The target was a protein adenylyltransferase.

Target sequence: MATEDISTRLAQLKPKLEQEYPISELGIFGSYARGEQQPDSDLDILVAFDKPVTLFDLVRLENELTEELGIEVDLVTKDSLKPRVESRVRDDLVML

Starting nanobody sequence (both chains are numbered sequentially): QVQLVESGGGLVQAGGSLRLSCAASRSDIRIFSMGWYRQAPGKQRELVADILRSGSTYYADSVKGRFTIARDNAKNTAYLQMNSLKPEDTAVYYCNAIRNRLGGEELWGQGTQVTVSS

In silico complex, binder last:
Amino acid sequence: MATEDISTRLAQLKPKLEQEYPISELGIFGSYARGEQQPDSDLDILVAFDKPVTLFDLVRLENELTEELGIEVDLVTKDSLKPRVESRVRDDLVML
Amino acid sequence: QVQLVESGGGLVQAGGSLRLSCAASRSDIRIFSMGWYRQAPGKQRELVADILRSGSTYYADSVKGRFTIARDNAKNTAYLQMNSLKPEDTAVYYCNAIRNRLGGEELWGQGTQVTVSS
């Protein structure tokens, strides 16, 4: 699936997700953001929340995105960023 | 507690190859993005390569085409294959692991020496 298609579909899902989760930021990074993905590549998604969430919430959101997009999703929370991964996000990020 | 143990360093002639290993204990490597840094004497530590949980990779310009990072989740180990080694690759190499969920976690190995002689 092309990066533009993924970005469009995720942007279309965003309002529904924001009703279910306290999402404040949502973006794509990694190989899909760079157009370098392979058929079996996971989709790297950055998420931020403006209220605390549980691990159950994260797993549920990750599974929902995987189902809706048809691609394995690897959800990264903004509050977990350390310098090495933060640099990767900063260089690649496609914010929605 | 989770620990990272590097191995595979040593002395090698220029043009040679080494494979560094980073084994994780007491935790599944699958929850981490893995990376390798190096520090030469008198220099600041620099990122050499990393691999995200998704399999997405990055390489420093100085090592592109010569080094390959990989992960083997079954062996709970990350690897750095270093080919066409040069004297300027001489450094202590450190493994780094980052967990990217709910507050995050960053782990470092103790380092393994790589010496490339001309």
């Amino acid at each position: 699936m092309a990066t533009e298609d993924i970005s469009t579909r995720l942007a279309q899902l965003k309002p529904k997700l924001e009703q279910e989760y306290p999402i404040s930021e949502l973006g794509i990074f990694g190989s899909y953001a760079r157009g370098e993905q392979q058929p079996d590549s996971d989709l790297d998604i950055l998420v931020a929340f403006d209220k605390p969430v549980t691990l159950f919430d994260l797993v549920r959101l990750e599974n929902e995105l995987t189902e809706e997009l048809g691609i394995e999703v690897d959800l990264v929370t903004k509050d977990s960023l350390k310098p090495r991964v933060e640099s990767r996000v900063r260089d690649d990020l496609v914010m929605l | 507690q989770v620990q990272l143990v590097e191995s595979g360093g040593g002395l090698v002639q220029a043009g040679g190859s080494l494979r560094l290993s980073c084994a994780a204990s007491r935790s599944d490597i699958r929850i981490f993005s893995m990376g390798w840094y190096r520090q030469a004497p008198g220099k600041q530590r620099e990122l050499v390569a990393d691999i995200l949980r998704s399999g997405s990779t990055y390489y420093a310009d100085s090592v592109k085409g010569r080094f390959t990072i990989a992960r083997d989740n079954a062996k709970n180990t990350a690897y750095l294959q270093m080919n066409s080694l040069k004297p300027e690759d001489t450094a202590v190499y450190y493994c780094n692991a980052i967990r990217n969920r709910l507050g995050g976690e960053e782990l470092w190995g103790q380092g393994t020496q790589v010496t490339v002689s001309s």

All structures and binding effects described here were predicted by computation, and none was measured in a laboratory.

## Candidate 1

Swapping the binder's Asn100 to Lys and Glu106 to Ile, both in CDR3, decreased predicted affinity. Asn100 had rested against the target's Val76 and Val85 and hydrogen-bonded through its backbone to Thr77 and Ser80, while Glu106 had lain against Lys82. The candidate could not be placed reliably on the target, and the swaps' effects could not be separated. The starting design remained the running best.

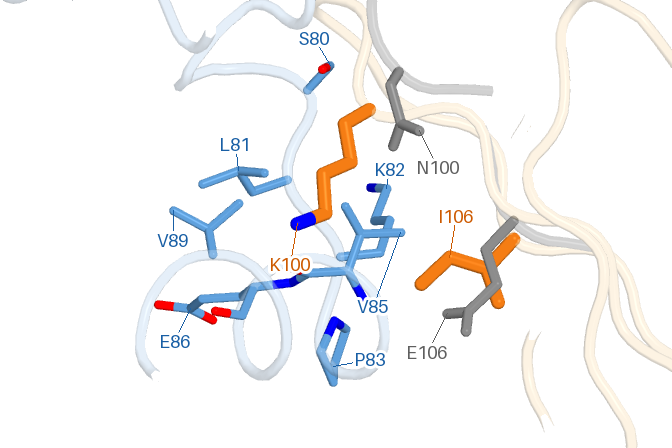
Asn100 to Lys and Glu106 to Ile, overlaid on the earlier pose near target Lys82 and Val85, with old side chains gray, new ones orange and target residues blue. Here and below, any dashes link polar atoms that lie close in one sampled model; only those that persist from model to model count as bonds in the text.

## Candidate 2

With Arg99 to Asn and Asn100 to Leu in CDR3, the nanobody was predicted to bind better. Position 99 only grazed the target's Ser80 before and after. Leu100 kept the backbone hydrogen bonds and set a nonpolar side chain against target Val76 and Val85, plausibly a better match, although either swap could have contributed. Both were carried forward.

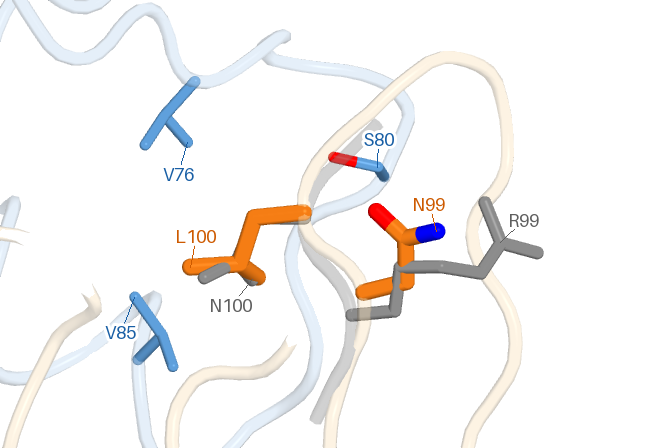
Arg99 to Asn and Asn100 to Leu, with target Val76, Ser80 and Val85.

## Candidate 3

Asn99 to Leu together with Leu100 to Ile lowered predicted affinity sharply. No dependable pose emerged. Isoleucine branches next to the backbone and may have disturbed this CDR3 segment's pairing with target Thr77, but the swap at 99 could also have been responsible. Neither was kept.

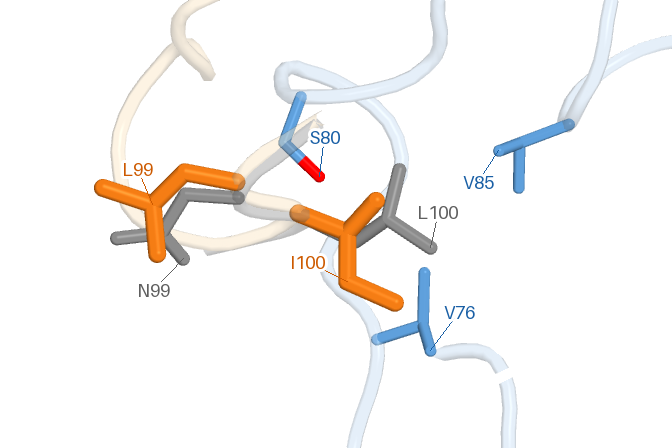
Asn99 to Leu and Leu100 to Ile, near target Val76, Ser80 and Val85.

## Candidate 4

Predicted affinity increased when Leu102 in CDR3 was swapped to Tyr. The ring retained contact with the target's helical Leu55 and Leu58 and also reached Thr54, probably covering this largely nonpolar patch more fully. Position 102 lost its backbone hydrogen bond to target Thr77, while binder residues 100 and 101 gained such bonds. Leu100 also met target Leu81 but lost its bond to Ser80. This candidate became the running best.

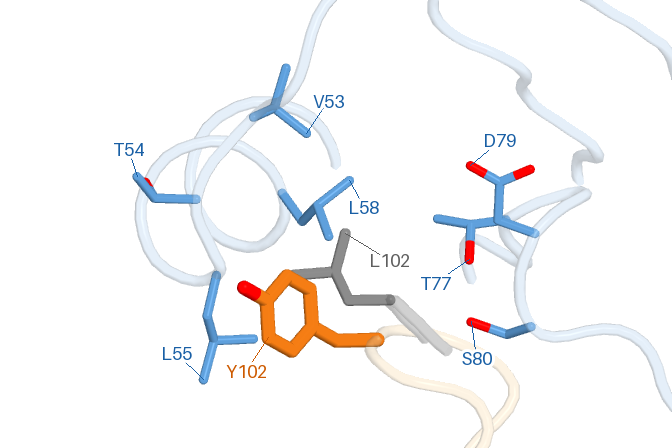
Leu102 to Tyr, with target Thr54, Leu55, Leu58 and Thr77.

## Candidate 5

Returning Leu100 to Asn gave a candidate predicted to bind worse. Asparagine still touched the target's Val76, Leu81 and Val85 and hydrogen-bonded to Ser80, but the backbone-to-backbone pairing with Thr77 was lost. Made alone, this swap suggested that leucine suited the nonpolar site better than a polar amide. Leu100 stayed.

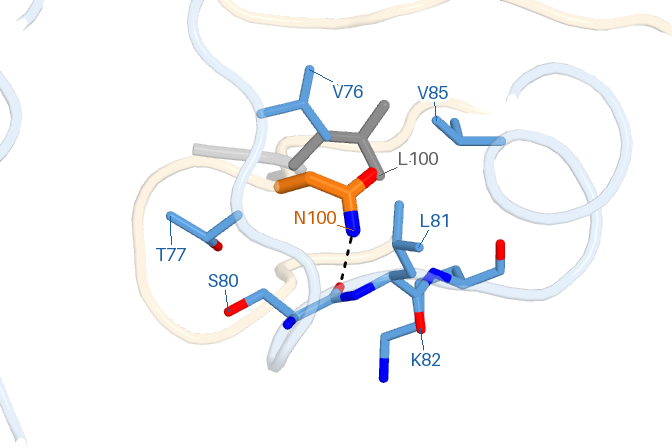
Leu100 to Asn, among target Val76, Thr77, Ser80, Leu81 and Val85.

## Candidate 6

Leu52 to Met in CDR2, combined with Gly104 to Gln in CDR3, reduced predicted affinity. Met52 stayed against the target's Arg88 but left Phe29. Gln104 lacked the glycine's backbone hydrogen bond to target Ser80 and found no lasting partner. Binder Arg53 and Ser54 also lost contacts with acidic target residues. Either swap could have caused the decrease, and both were dropped.

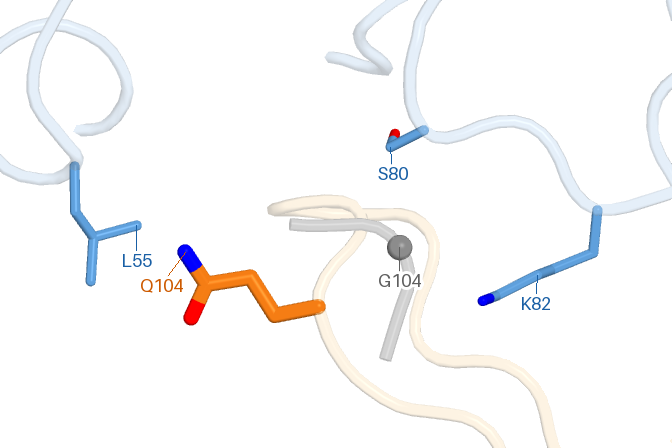
Gly104 to Gln, near target Leu55, Ser80 and Lys82.

## Candidate 7

Gly104 to Leu alone was predicted to bind far worse. The glycine backbone had bonded to the target's Ser80, whereas the leucine candidate had no reliable placement. CDR3 may have needed glycine's small size or conformational freedom here. The running best was unchanged.

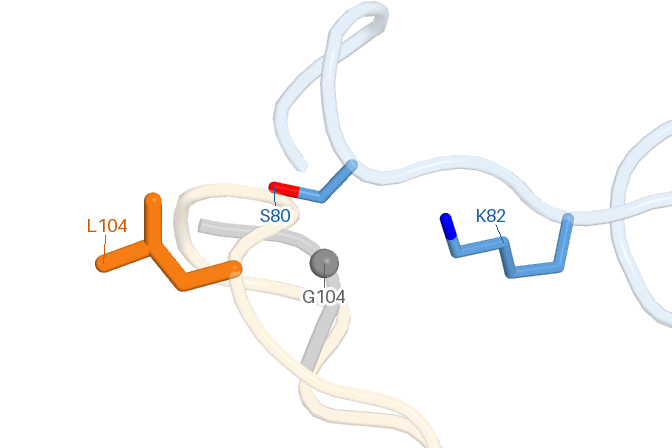
Gly104 to Leu, overlaid on the earlier pose beside target Ser80 and Lys82.

## Candidate 8

A large decrease in predicted affinity followed Ser33 to Asp in CDR1 and Gly104 to Tyr in CDR3. Ser33 had hydrogen-bonded to the target's Arg84, and Gly104 to Ser80. Although aspartate can pair with arginine, no trustworthy pose was obtained. Losing the glycine may have been enough, so Asp33 could not be judged separately. Neither swap was retained.

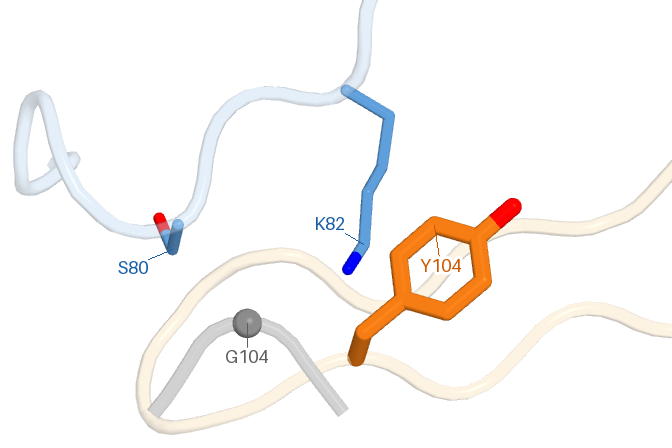
Gly104 to Tyr, near target Ser80 and Lys82.

## Candidate 9

Swapping Arg101 to Met in CDR3 increased predicted affinity. Arginine had formed a salt bridge with the target's Glu62. Methionine instead lay along Leu58, Val59 and Glu62 on the target helix and preserved the backbone bond to Thr77. Nonpolar packing apparently outweighed the lost charge pair, and Met101 joined the running best.

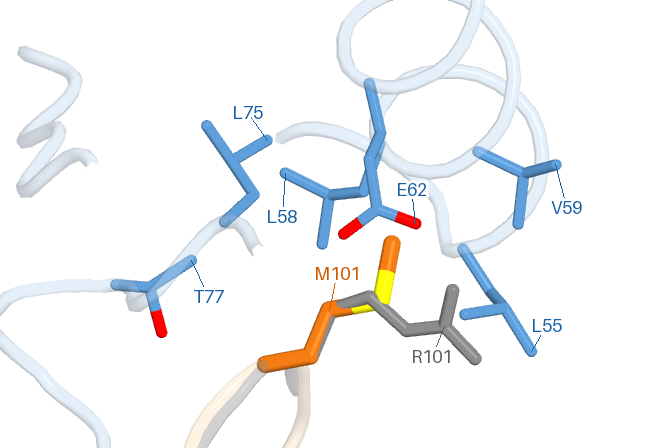
Arg101 to Met, with target Leu58, Val59, Glu62 and Thr77.

## Candidate 10

Thr57 to Ile in CDR2 left predicted affinity essentially unchanged. A backbone hydrogen bond to the target's Arg88 gave way to glancing contact with Arg34 and Arg88, suggesting that this position contributed little. Thr57 was retained.

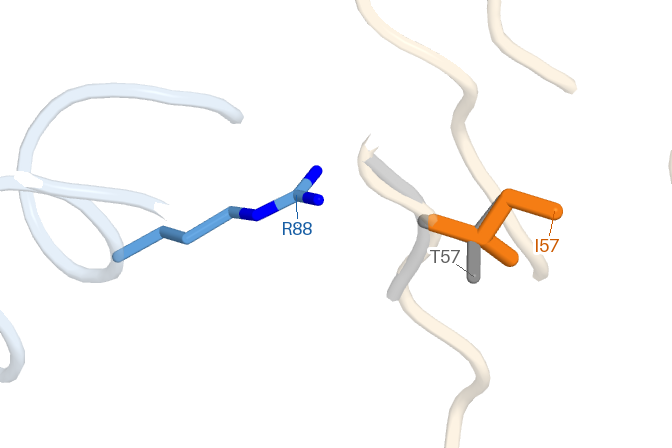
Thr57 to Ile, beside target Arg88.

## Candidate 11

The candidate carrying Gly104 to Asn was predicted to bind worse. Asparagine merely brushed the target's Asp79 and Lys82, and the backbone bond to Ser80 disappeared. Binder Leu100 also lost target Leu81, and Met101 lost Val59. Even a modest polar side chain seemed to unsettle CDR3, so Gly104 stayed.

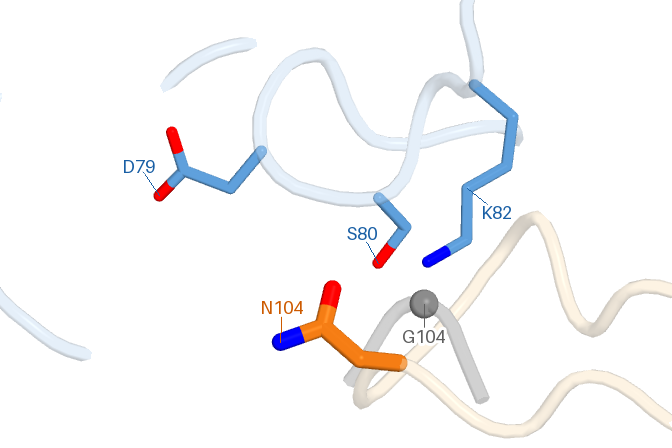
Gly104 to Asn, with target Asp79, Ser80 and Lys82.

## Candidate 12

Predicted affinity fell steeply with Asp50 to Trp in CDR2. The aspartate had formed salt bridges with the target's Arg84 and Arg88, and the new candidate could not be positioned with any certainty. A bulky, neutral ring presumably removed the charge pairing and crowded the site. The swap was discarded.

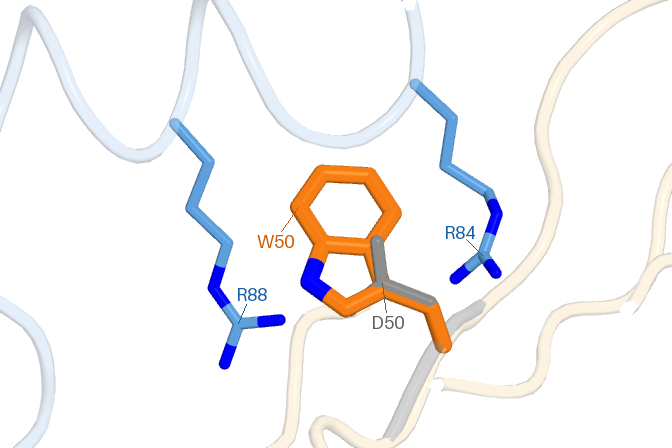
Asp50 to Trp, overlaid on the earlier pose with target Arg84 and Arg88.

## Candidate 13

Ser54 to Met in CDR2 was predicted to bind better. Methionine kept the serine's contacts with the target's Asp42 and Asp74, including a backbone hydrogen bond to Asp74. The bond to target Asp44 passed to binder Ser56, while binder Arg53 exchanged packing against Asp74 for a backbone bond to it. This rearrangement may have helped, since the acidic surroundings did not obviously favor methionine. The swap was carried forward.

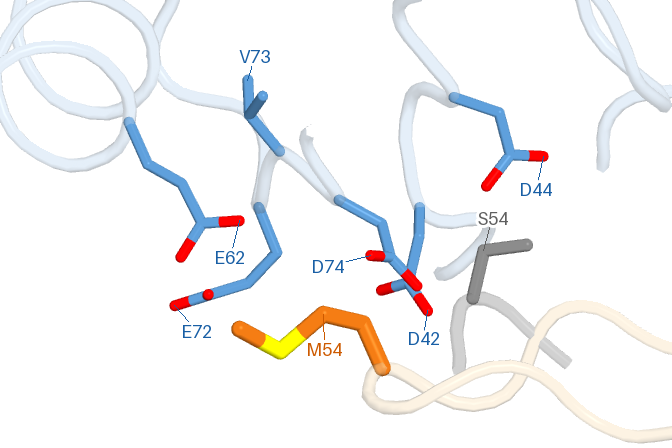
Ser54 to Met, with target Asp42, Asp44 and Asp74.

## Candidate 14

Leu100 to Tyr in CDR3 greatly decreased predicted affinity. Tyrosine kept the leucine's contacts, reached the target's Lys82 and added hydrogen bonds to Thr77, Arg84 and Val85. However, binder Arg53 lost its salt bridge to Asp74, and binder Glu106 left Lys82. The ring may have been too large to fit without shifting the rest of the interface. Leu100 was kept.

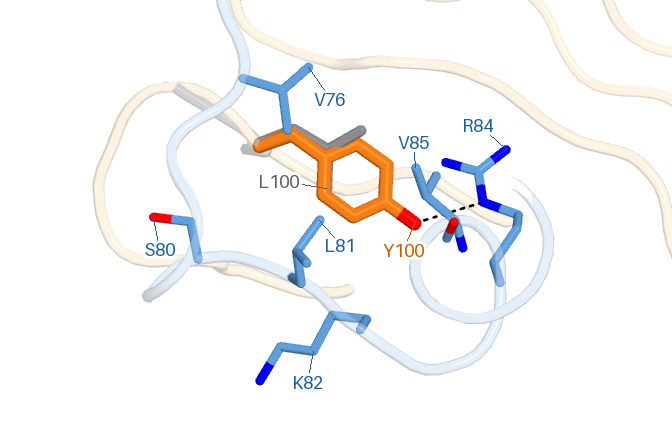
Leu100 to Tyr, among target Val76, Leu81, Lys82, Arg84 and Val85.

## Candidate 15

Predicted affinity held about level after Tyr102 to Phe in CDR3. Both rings lay against the target's Thr54, Leu55 and Leu58, implying that the ring mattered more than the hydroxyl. The running best kept Tyr102.

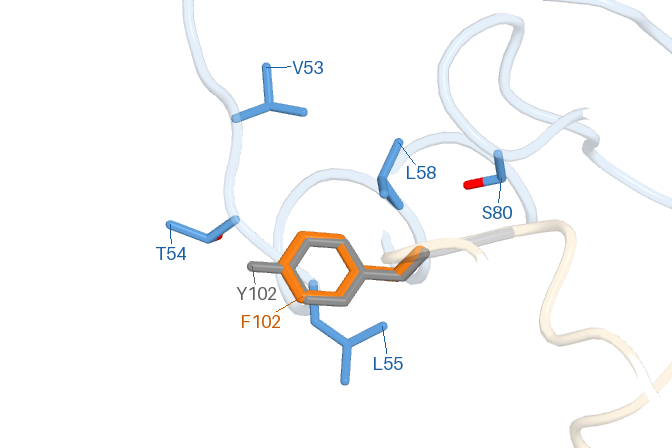
Tyr102 to Phe, with target Thr54, Leu55 and Leu58.

## Candidate 16

With Glu106 to Val in CDR3, the nanobody was predicted to bind worse. Both residues touched the target's Lys82, so the contacts alone did not explain the decrease, although glutamate's negative charge may have complemented the lysine. The swap was not adopted.

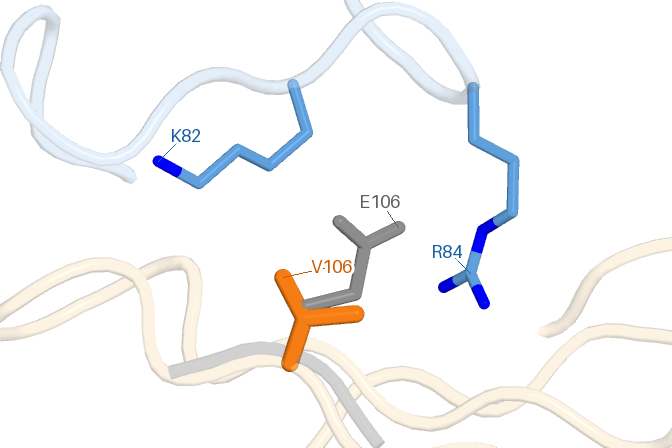
Glu106 to Val, near target Lys82 and Arg84.

## Final design and target preferences

Candidate 13 was the overall best, carrying Ser54 to Met, Arg99 to Asn, Asn100 to Leu, Arg101 to Met and Leu102 to Tyr. It was predicted to bind far better than the starting nanobody, with moderate confidence in the modelled interface.

Final sequence: QVQLVESGGGLVQAGGSLRLSCAASRSDIRIFSMGWYRQAPGKQRELVADILRMGSTYYADSVKGRFTIARDNAKNTAYLQMNSLKPEDTAVYYCNAINLMYGGEELWGQGTQVTVSS

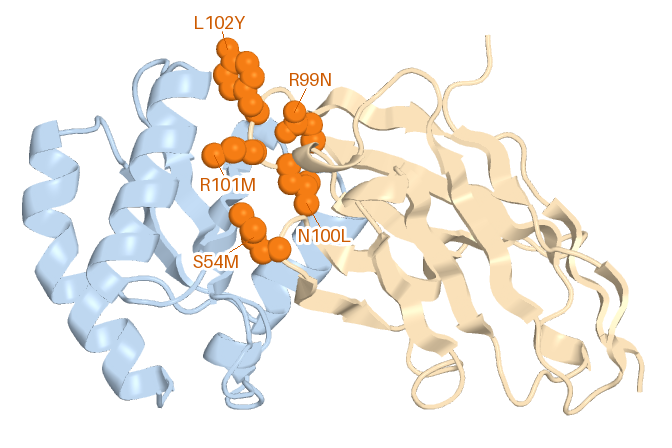
The final complex, with the target pale blue, the binder pale orange and side chains that differ from the start as orange spheres.

The predictions favored a nonpolar CDR3 segment whose backbone bonded to the target's Thr77. Binder position 100 did best with leucine against Val76, Leu81 and Val85, position 101 with methionine along Leu58 and Val59, and position 102 with an aromatic ring over Thr54, Leu55 and Leu58. Glycine was preferred at 104, and glutamate at 106 beside target Lys82.

In CDR2, the predictions favored Asp50 facing the target's Arg88 and Met54 against Asp42 and Asp74. Binder Arg53 paired with target Glu62 and Asp74, and binder Tyr37, Leu47, Asn96 and Ile98 surrounded target Arg84, although these positions were never varied. The modelled changes to avoid were tyrosine or asparagine at 100, tryptophan at 50, valine at 106 and every replacement tried for Gly104.